# Minibinder mutations against a cytoplasmic protein

A tryptophan lies on one strand of the binding site, with threonines, charged side chains and loops around it. It belongs to the target, identified only as a cytoplasmic protein. The binder is a helical minibinder of 74 residues.

Target sequence: MSINKRWLTFVLSDDGSFDELIIKIELAFKHKLICIDDEGRYIASADLDEFSINVIDKVDRLSKLLCDEDYTLKITIYSEEYFNDEFEEYIKKILHKNGIQWKRCVWTPDKLAC

Starting binder sequence: SEELENMTDENAVDFLRSFDLVRTVRRYMRQGLSNRQIVALVLPKVMKYLNGHMEESIALAIVERAVATLARRQ

Here is the predicted structure of the unmutated complex.
């Protein structure tokens, strides 16, 4: 039917630098991240077939007013087979195993909103 | 809906964060746009990302709440 995009977003509580976080994520997902400068904020990304990941810096180098409080790990899911609690737990286990802490985990749209 | 009633201000902001729209909202606020103007500009972007997976009225309520929350924090 239609290609459903869903987002699983982690608000991270990691206190290290963005570069250190990138290294942890690269080890966790066994994939190099490509870092781009998105108008003064770095975003590090990888495409892993059925989903992609984006690690978003909390620092905005153009304006302190645009800074976030926390790093964000955004997972874009392209396959309905991963739109479930099993995938969420899979990601959580990867993050936990690699010492990547989070404070909030959010589905967009919500799994139950449909 | 019960889901909207149980949503926190932070969950509404996280909804925008999933689309990387928090920075966009903050830029509009810095430009002096009202909450209503910001919602009008942001909601179409949200609806494009959602691609029919959420009713517009629900998305509107969430975006309104997120923008209001960000405005109070500014």
């Amino acid at each position: 039917m239609s290609i459903n995009k869903r987002w699983l977003t982690f608000v991270l509580s990691d206190d290290g630098s963005f570069d250190e976080l990138i290294i942890k994520i690269e080890l966790a997902f066994k994939h190099k991240l490509i870092c781009i400068d998105d108008e003064g904020r770095y975003i590090a990304s990888a495409d892993l077939d059925e989903f992609s990941i984006n690690v978003i810096d909390k620092v905005d180098r153009l304006s302190k007013l645009l800074c976030d409080e926390d790093y964000t790990l955004k997972i874009t899911i392209y396959s309905e087979e991963y739109f479930n609690d099993e995938f969420e737990e899979y990601i959580k286990k990867i993050l936990h195993k690699n010492g990547i802490q989070w404070k909030r985990c959010v589905w967009t749209p919500d799994k139950l909103a449909c | 809906s019960e889901e909207l009633e149980n949503m926190t201000d932070e969950n509404a902001v996280d909804f925008l964060r999933s689309f990387d729209l928090v920075r966009t909202v903050r830029r509009y606020m810095r430009q002096g746009l009202s909450n209503r103007q910001i919602v009008a500009l942001v909601l179409p972007k949200v609806m494009k990302y959602l691609n029919g997976h959420m009713e517009e009225s629900i998305a509107l309520a969430i975006v309104e709440r997120a923008v209001a929350t960000l405005a109070r924090r500014q």

All structures and effects here come from computation, not from experiment. Each candidate is made from the baseline, the best design so far, and compared with it. Mutations are always in the binder.

1. Y49, on helix 4, rests against the target's W7. If Y49E is introduced, is binding predicted to drop? No, it is predicted to rise sharply, and this candidate becomes the baseline. E49 still touches W7 and adds a salt bridge to the target's K5, while the binder's S18 also meets W7. Pairing with the lysine probably explains the gain.

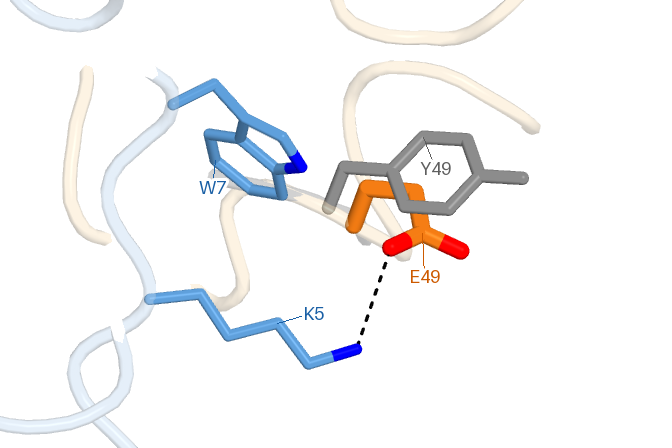
Y49E beside K5 and W7, with the old side chain gray, the new one orange and target residues blue. In every panel, a dashed line is a polar contact in that particular model; the text counts only contacts that most of the models share.

2. F19, on helix 2, lies against the target's W7 and T108. Is it true that F19E binds about as well as the baseline? No, it is predicted to bind far worse. E19 only grazes W7, and the binder's S18 loses its W7 contact and a hydrogen bond to the target's T9. A carboxylate seems a poor substitute for an aromatic ring on this patch.

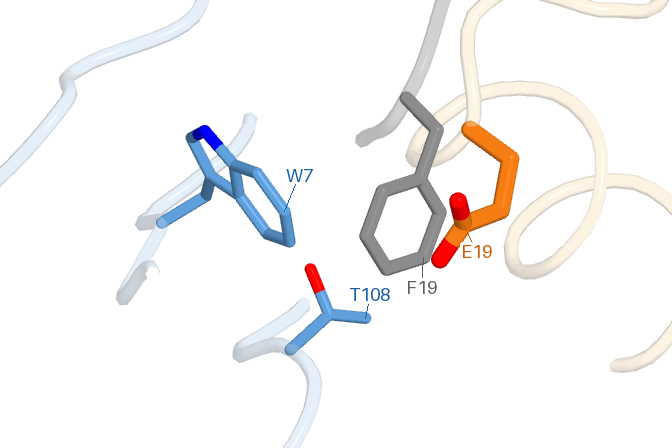
F19E with the target's W7 and T108.

3. L50, on helix 4, only brushes the target's W7 and P109. Is the L50F candidate worse at binding than the baseline? Yes, it is predicted to be much worse. F50 settles against the target's T108, which does not explain the loss. The larger ring may be hard to accommodate.

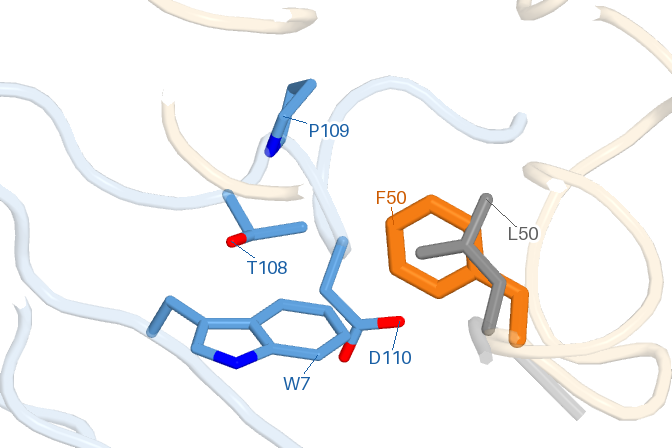
L50F with the target's W7, T108, P109 and D110.

4. E49 pairs with the target's K5 and leans on W7. How does E49L stack up against the baseline? It falls far behind in predicted binding. Leucine cannot form the salt bridge and hardly reaches W7. New contacts from the binder's R17 and H53 apparently fail to compensate.

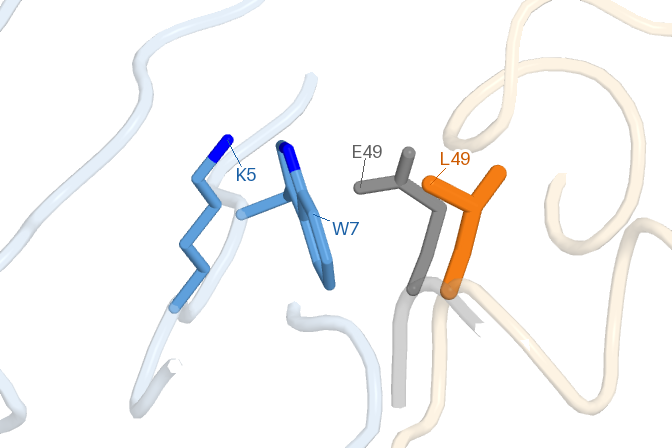
E49L with the target's K5 and W7.

5. D14, on helix 2, forms a salt bridge with the target's R104 and touches V106. Is D14P deleterious to binding? Yes, the predicted harm is large. The candidate cannot be placed reliably on the target, so its contacts are unknown. Proline removes the charge and lacks the backbone NH that a helix uses, so it may distort helix 2.

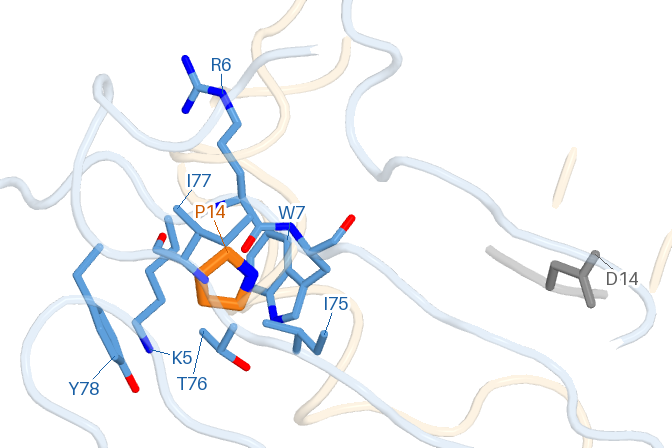
D14P laid onto the earlier design's pose, with the target's K5 to W7 and I75 to Y78.

6. F15, on helix 2, sits against the target's T108. Suppose it becomes methionine: is binding expected to fall with F15M? Yes, it is expected to fall. M15 makes only faint contact with T108, and the binder's E49 loses hold of the target's K5 and W7. The rigid ring may help seat the binder in a way that flexible methionine does not.

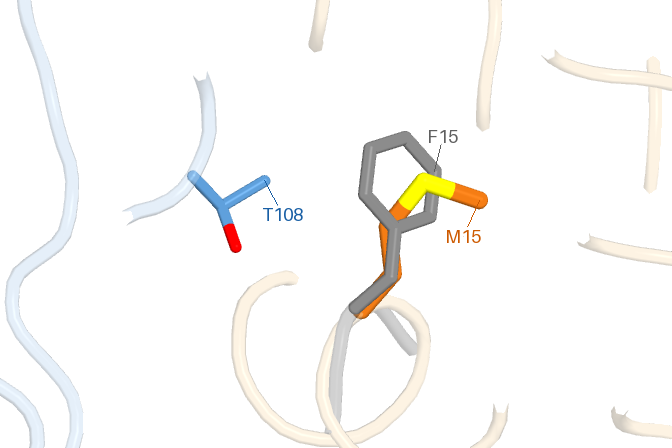
F15M with the target's T108.

7. E49A shortens the side chain that meets the target's K5 and W7. Is it fair to say that candidate and baseline bind about equally? No, computed binding is far weaker. A49 still touches W7 but has no salt bridge, which suggests that the charge matters more here than the tryptophan contact.

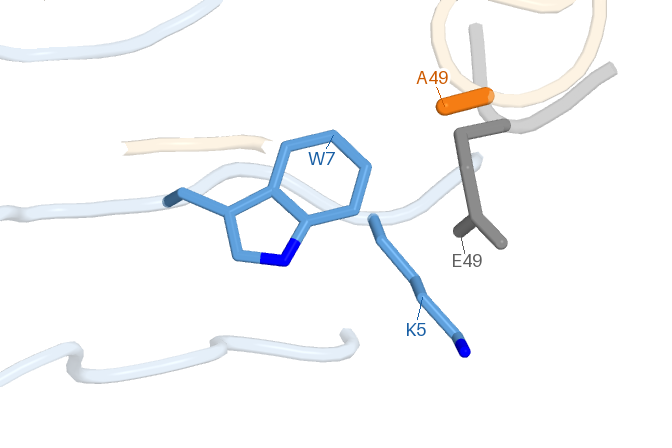
E49A with the target's K5 and W7.

8. R23, on helix 3, pairs with the target's D38 and hydrogen bonds to the backbone of D38 and E39. It also touches the target's C67 and like-charged R41. Does R23H bind worse than the baseline? No, it is predicted to be equivalent, and the baseline stays. H23 lies against the target's R41, D60 and C67, and the binder's R30 takes over from R27 in pairing with D60. Less repulsion and new packing may offset the lost bonds.

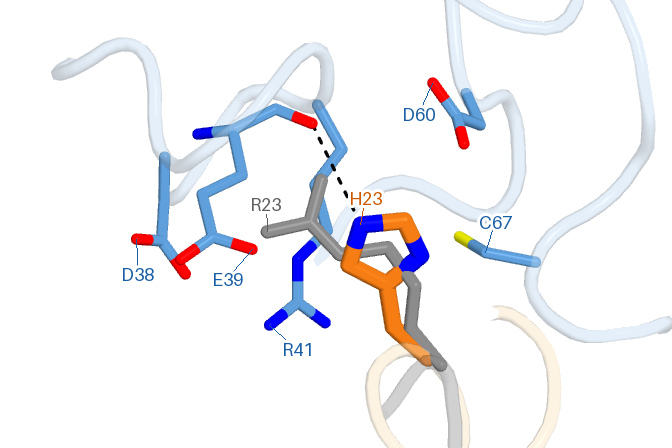
R23H with the target's D38, E39, R41, D60 and C67.

9. E3, on helix 1, sits near the target's like-charged D110, while E10, on helix 2, pairs with the target's R104. How does a candidate with both E3I and E10D compare with the baseline? It comes out ahead in predicted binding, and both mutations are carried forward. D10 keeps the salt bridge, and the binder's I3, M7 and N11 gather against the target's L112. Trading repulsion for nonpolar contact is a plausible reason, but neither mutation is tested alone.

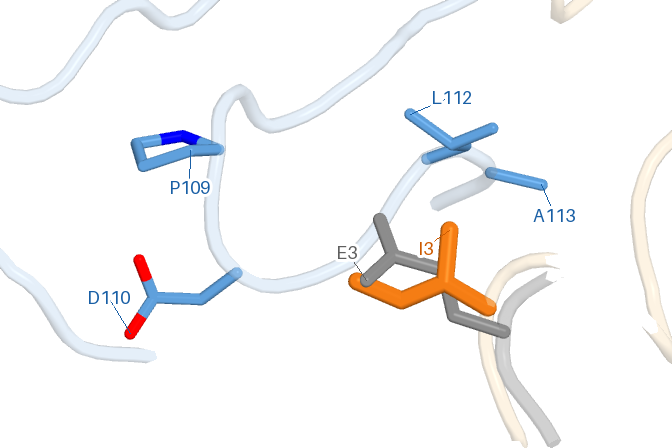
E3I with the target's P109, D110, L112 and A113.

10. N6, on helix 1, makes no lasting contact with the target. Does N6R harm binding? No, it is modelled as neutral and is not kept. The arginine finds no steady partner either. The binder's N11 leaves the target's L112 at no apparent cost.

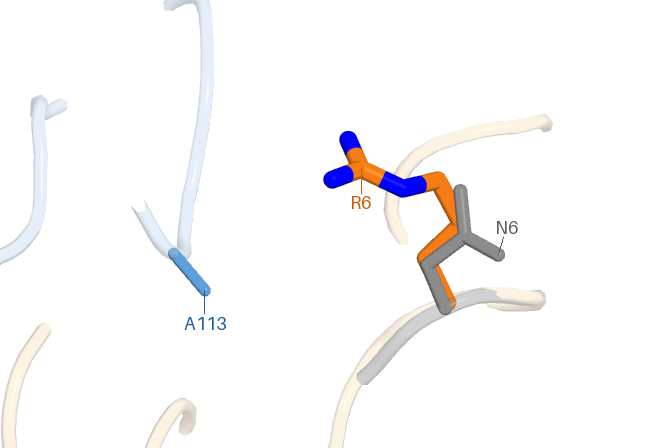
N6R with the target's A113.

11. S57, on helix 5, lies away from the target. Assuming S57E is made, is binding predicted to weaken? No, it is predicted to stay level, so the baseline stands. The glutamate is also out of contact, which probably explains why its charge matters little.

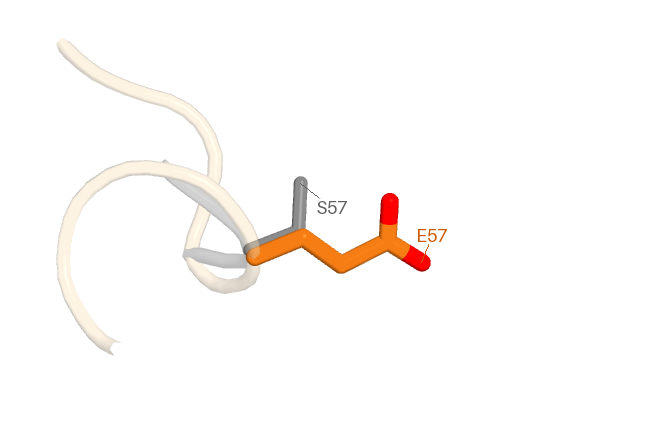
S57E, with no target residue near enough to draw.

12. In the current baseline, E49 still pairs with the target's K5 and touches W7. Is it true that E49A leaves binding about equal in this setting? No, the candidate is predicted to bind worse. The salt bridge is gone, A49 scarcely reaches W7, and the binder's S18 loses its own W7 contact. The missing carboxylate is again the likely cause.

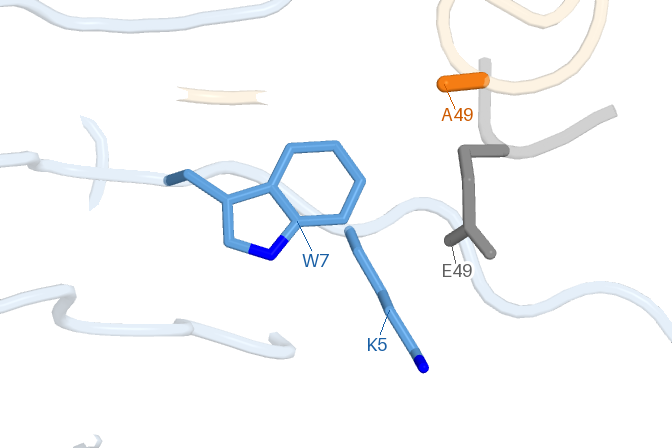
E49A with the target's K5 and W7.

13. The binder's L41, on helix 4, has no steady partner on the target. Is L41R a poorer binder than the baseline? No, the two are computed to be comparable, and the mutation is dropped. The binder's V22 gains a contact with the target's D68, but the new arginine stays outside the interface, where it presumably has little influence.

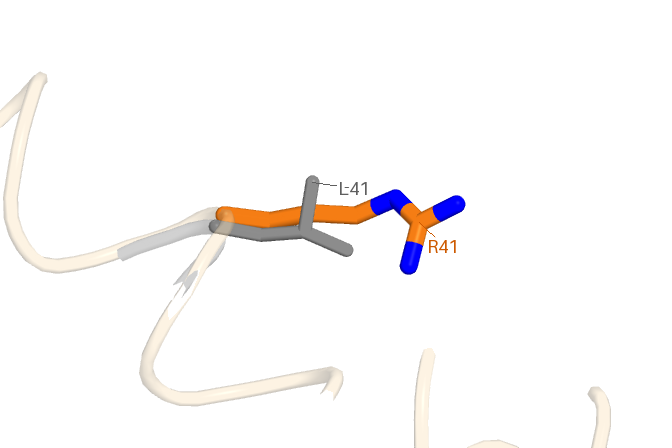
L41R, with no target residue near enough to draw.

14. D20, in the loop after helix 2, pairs with the target's R41 but lies near its like-charged D38. Where does D20M stand against the baseline? It is roughly level in predicted binding and is not adopted. M20 nestles against the target's I43, I56 and K74. Nonpolar contact and relief from repulsion seem to balance the lost salt bridge.

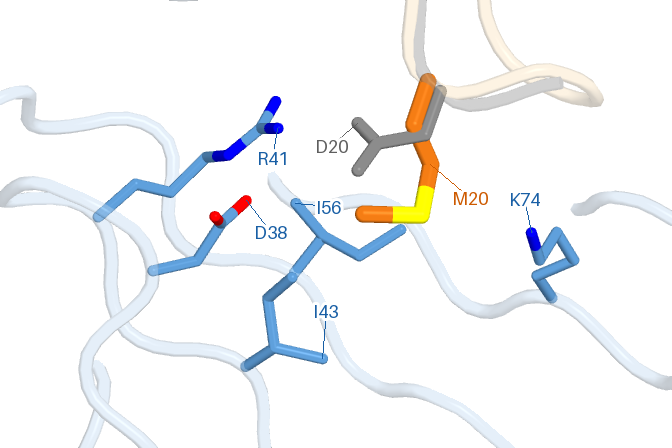
D20M with the target's D38, R41, I43, I56 and K74.

15. H53, in the loop after helix 4, touches the target's N4 and hydrogen bonds to it. Is H53Q detrimental to binding? No, it is predicted to be advantageous, and it joins the baseline. Q53 touches the target's N4 and P109 and hydrogen bonds to the backbone of K5. The flexible amide may reach that backbone better than histidine does. The gain comes even though the binder's I3, M7 and N11 all leave the target's L112.

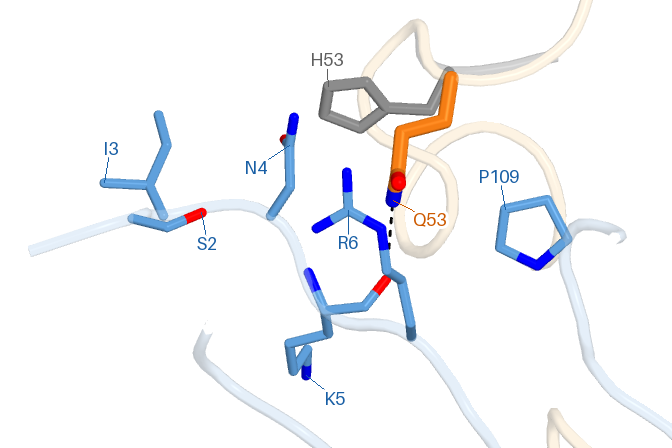
H53Q with the target's S2 to R6 and P109.

16. N51, in the same loop, hydrogen bonds to the target's N4. With N51I in place, is binding expected to drop? Yes, the predicted drop is steep. I51 touches the target's S2, but its side chain cannot hydrogen bond, and the binder's Q53 slips off the target's P109. This position appears to need a polar group.

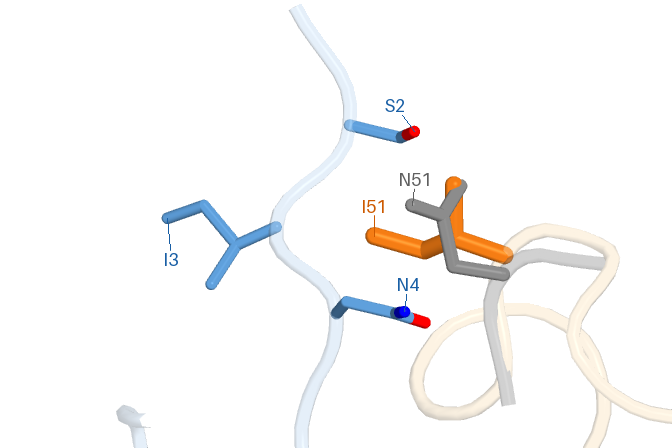
N51I with the target's S2, I3 and N4.

17. D20 pairs with the target's R41, touches I56 and sits near D38, while Q53 meets the target's N4, P109 and K5 backbone. Is it true that D20S and Q53L together match the baseline? No, predicted binding is worse. S20 hydrogen bonds to the target's K74, while the binder's S18 loses its backbone bond to that lysine. L53 touches the target's N4, R6 and P109 without bonding to K5. The lost salt bridge or backbone bonds may be responsible, but the two mutations cannot be judged separately.

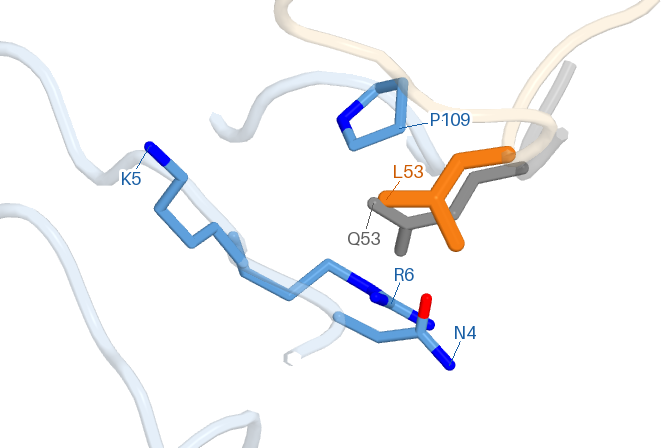
Q53L with the target's N4, K5, R6 and P109.

The best design overall is candidate 15, which carries E3I, E10D, Y49E and H53Q. It is predicted to bind far better than the start, and its interface is modelled with confidence.

Final binder sequence: SEILENMTDDNAVDFLRSFDLVRTVRRYMRQGLSNRQIVALVLPKVMKELNGQMEESIALAIVERAVATLARRQ

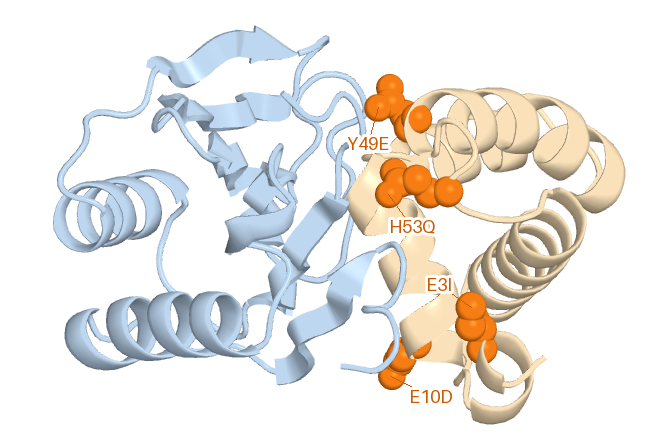
The final complex, with the target pale blue, the binder pale orange and the side chains that differ from the start as orange spheres.

The predictions favor aromatic rings at binder positions 15 and 19, both against the target's T108 and the latter also against W7. Between them, the binder's S18 hydrogen bonds to the target's T9 and T108. Near the target's N-terminus they favor polar partners: glutamate at 49 for the charge of K5, asparagine at 51 for N4, and glutamine at 53 for the K5 backbone.

Elsewhere in the model, acidic residues at binder positions 10 and 14 pair with the target's R104, and arginines at 17, 23, 26 and 27 meet its acidic side chains. There is some latitude here, since histidine at 23 and methionine at 20 are each tolerated. Adding charge outside the interface, at 6, 41 or 57, brings no predicted benefit. The predictions argue against proline at 14, methionine at 15, a negative charge at 19, a bulky ring at 50, and nonpolar side chains at 49 or 51.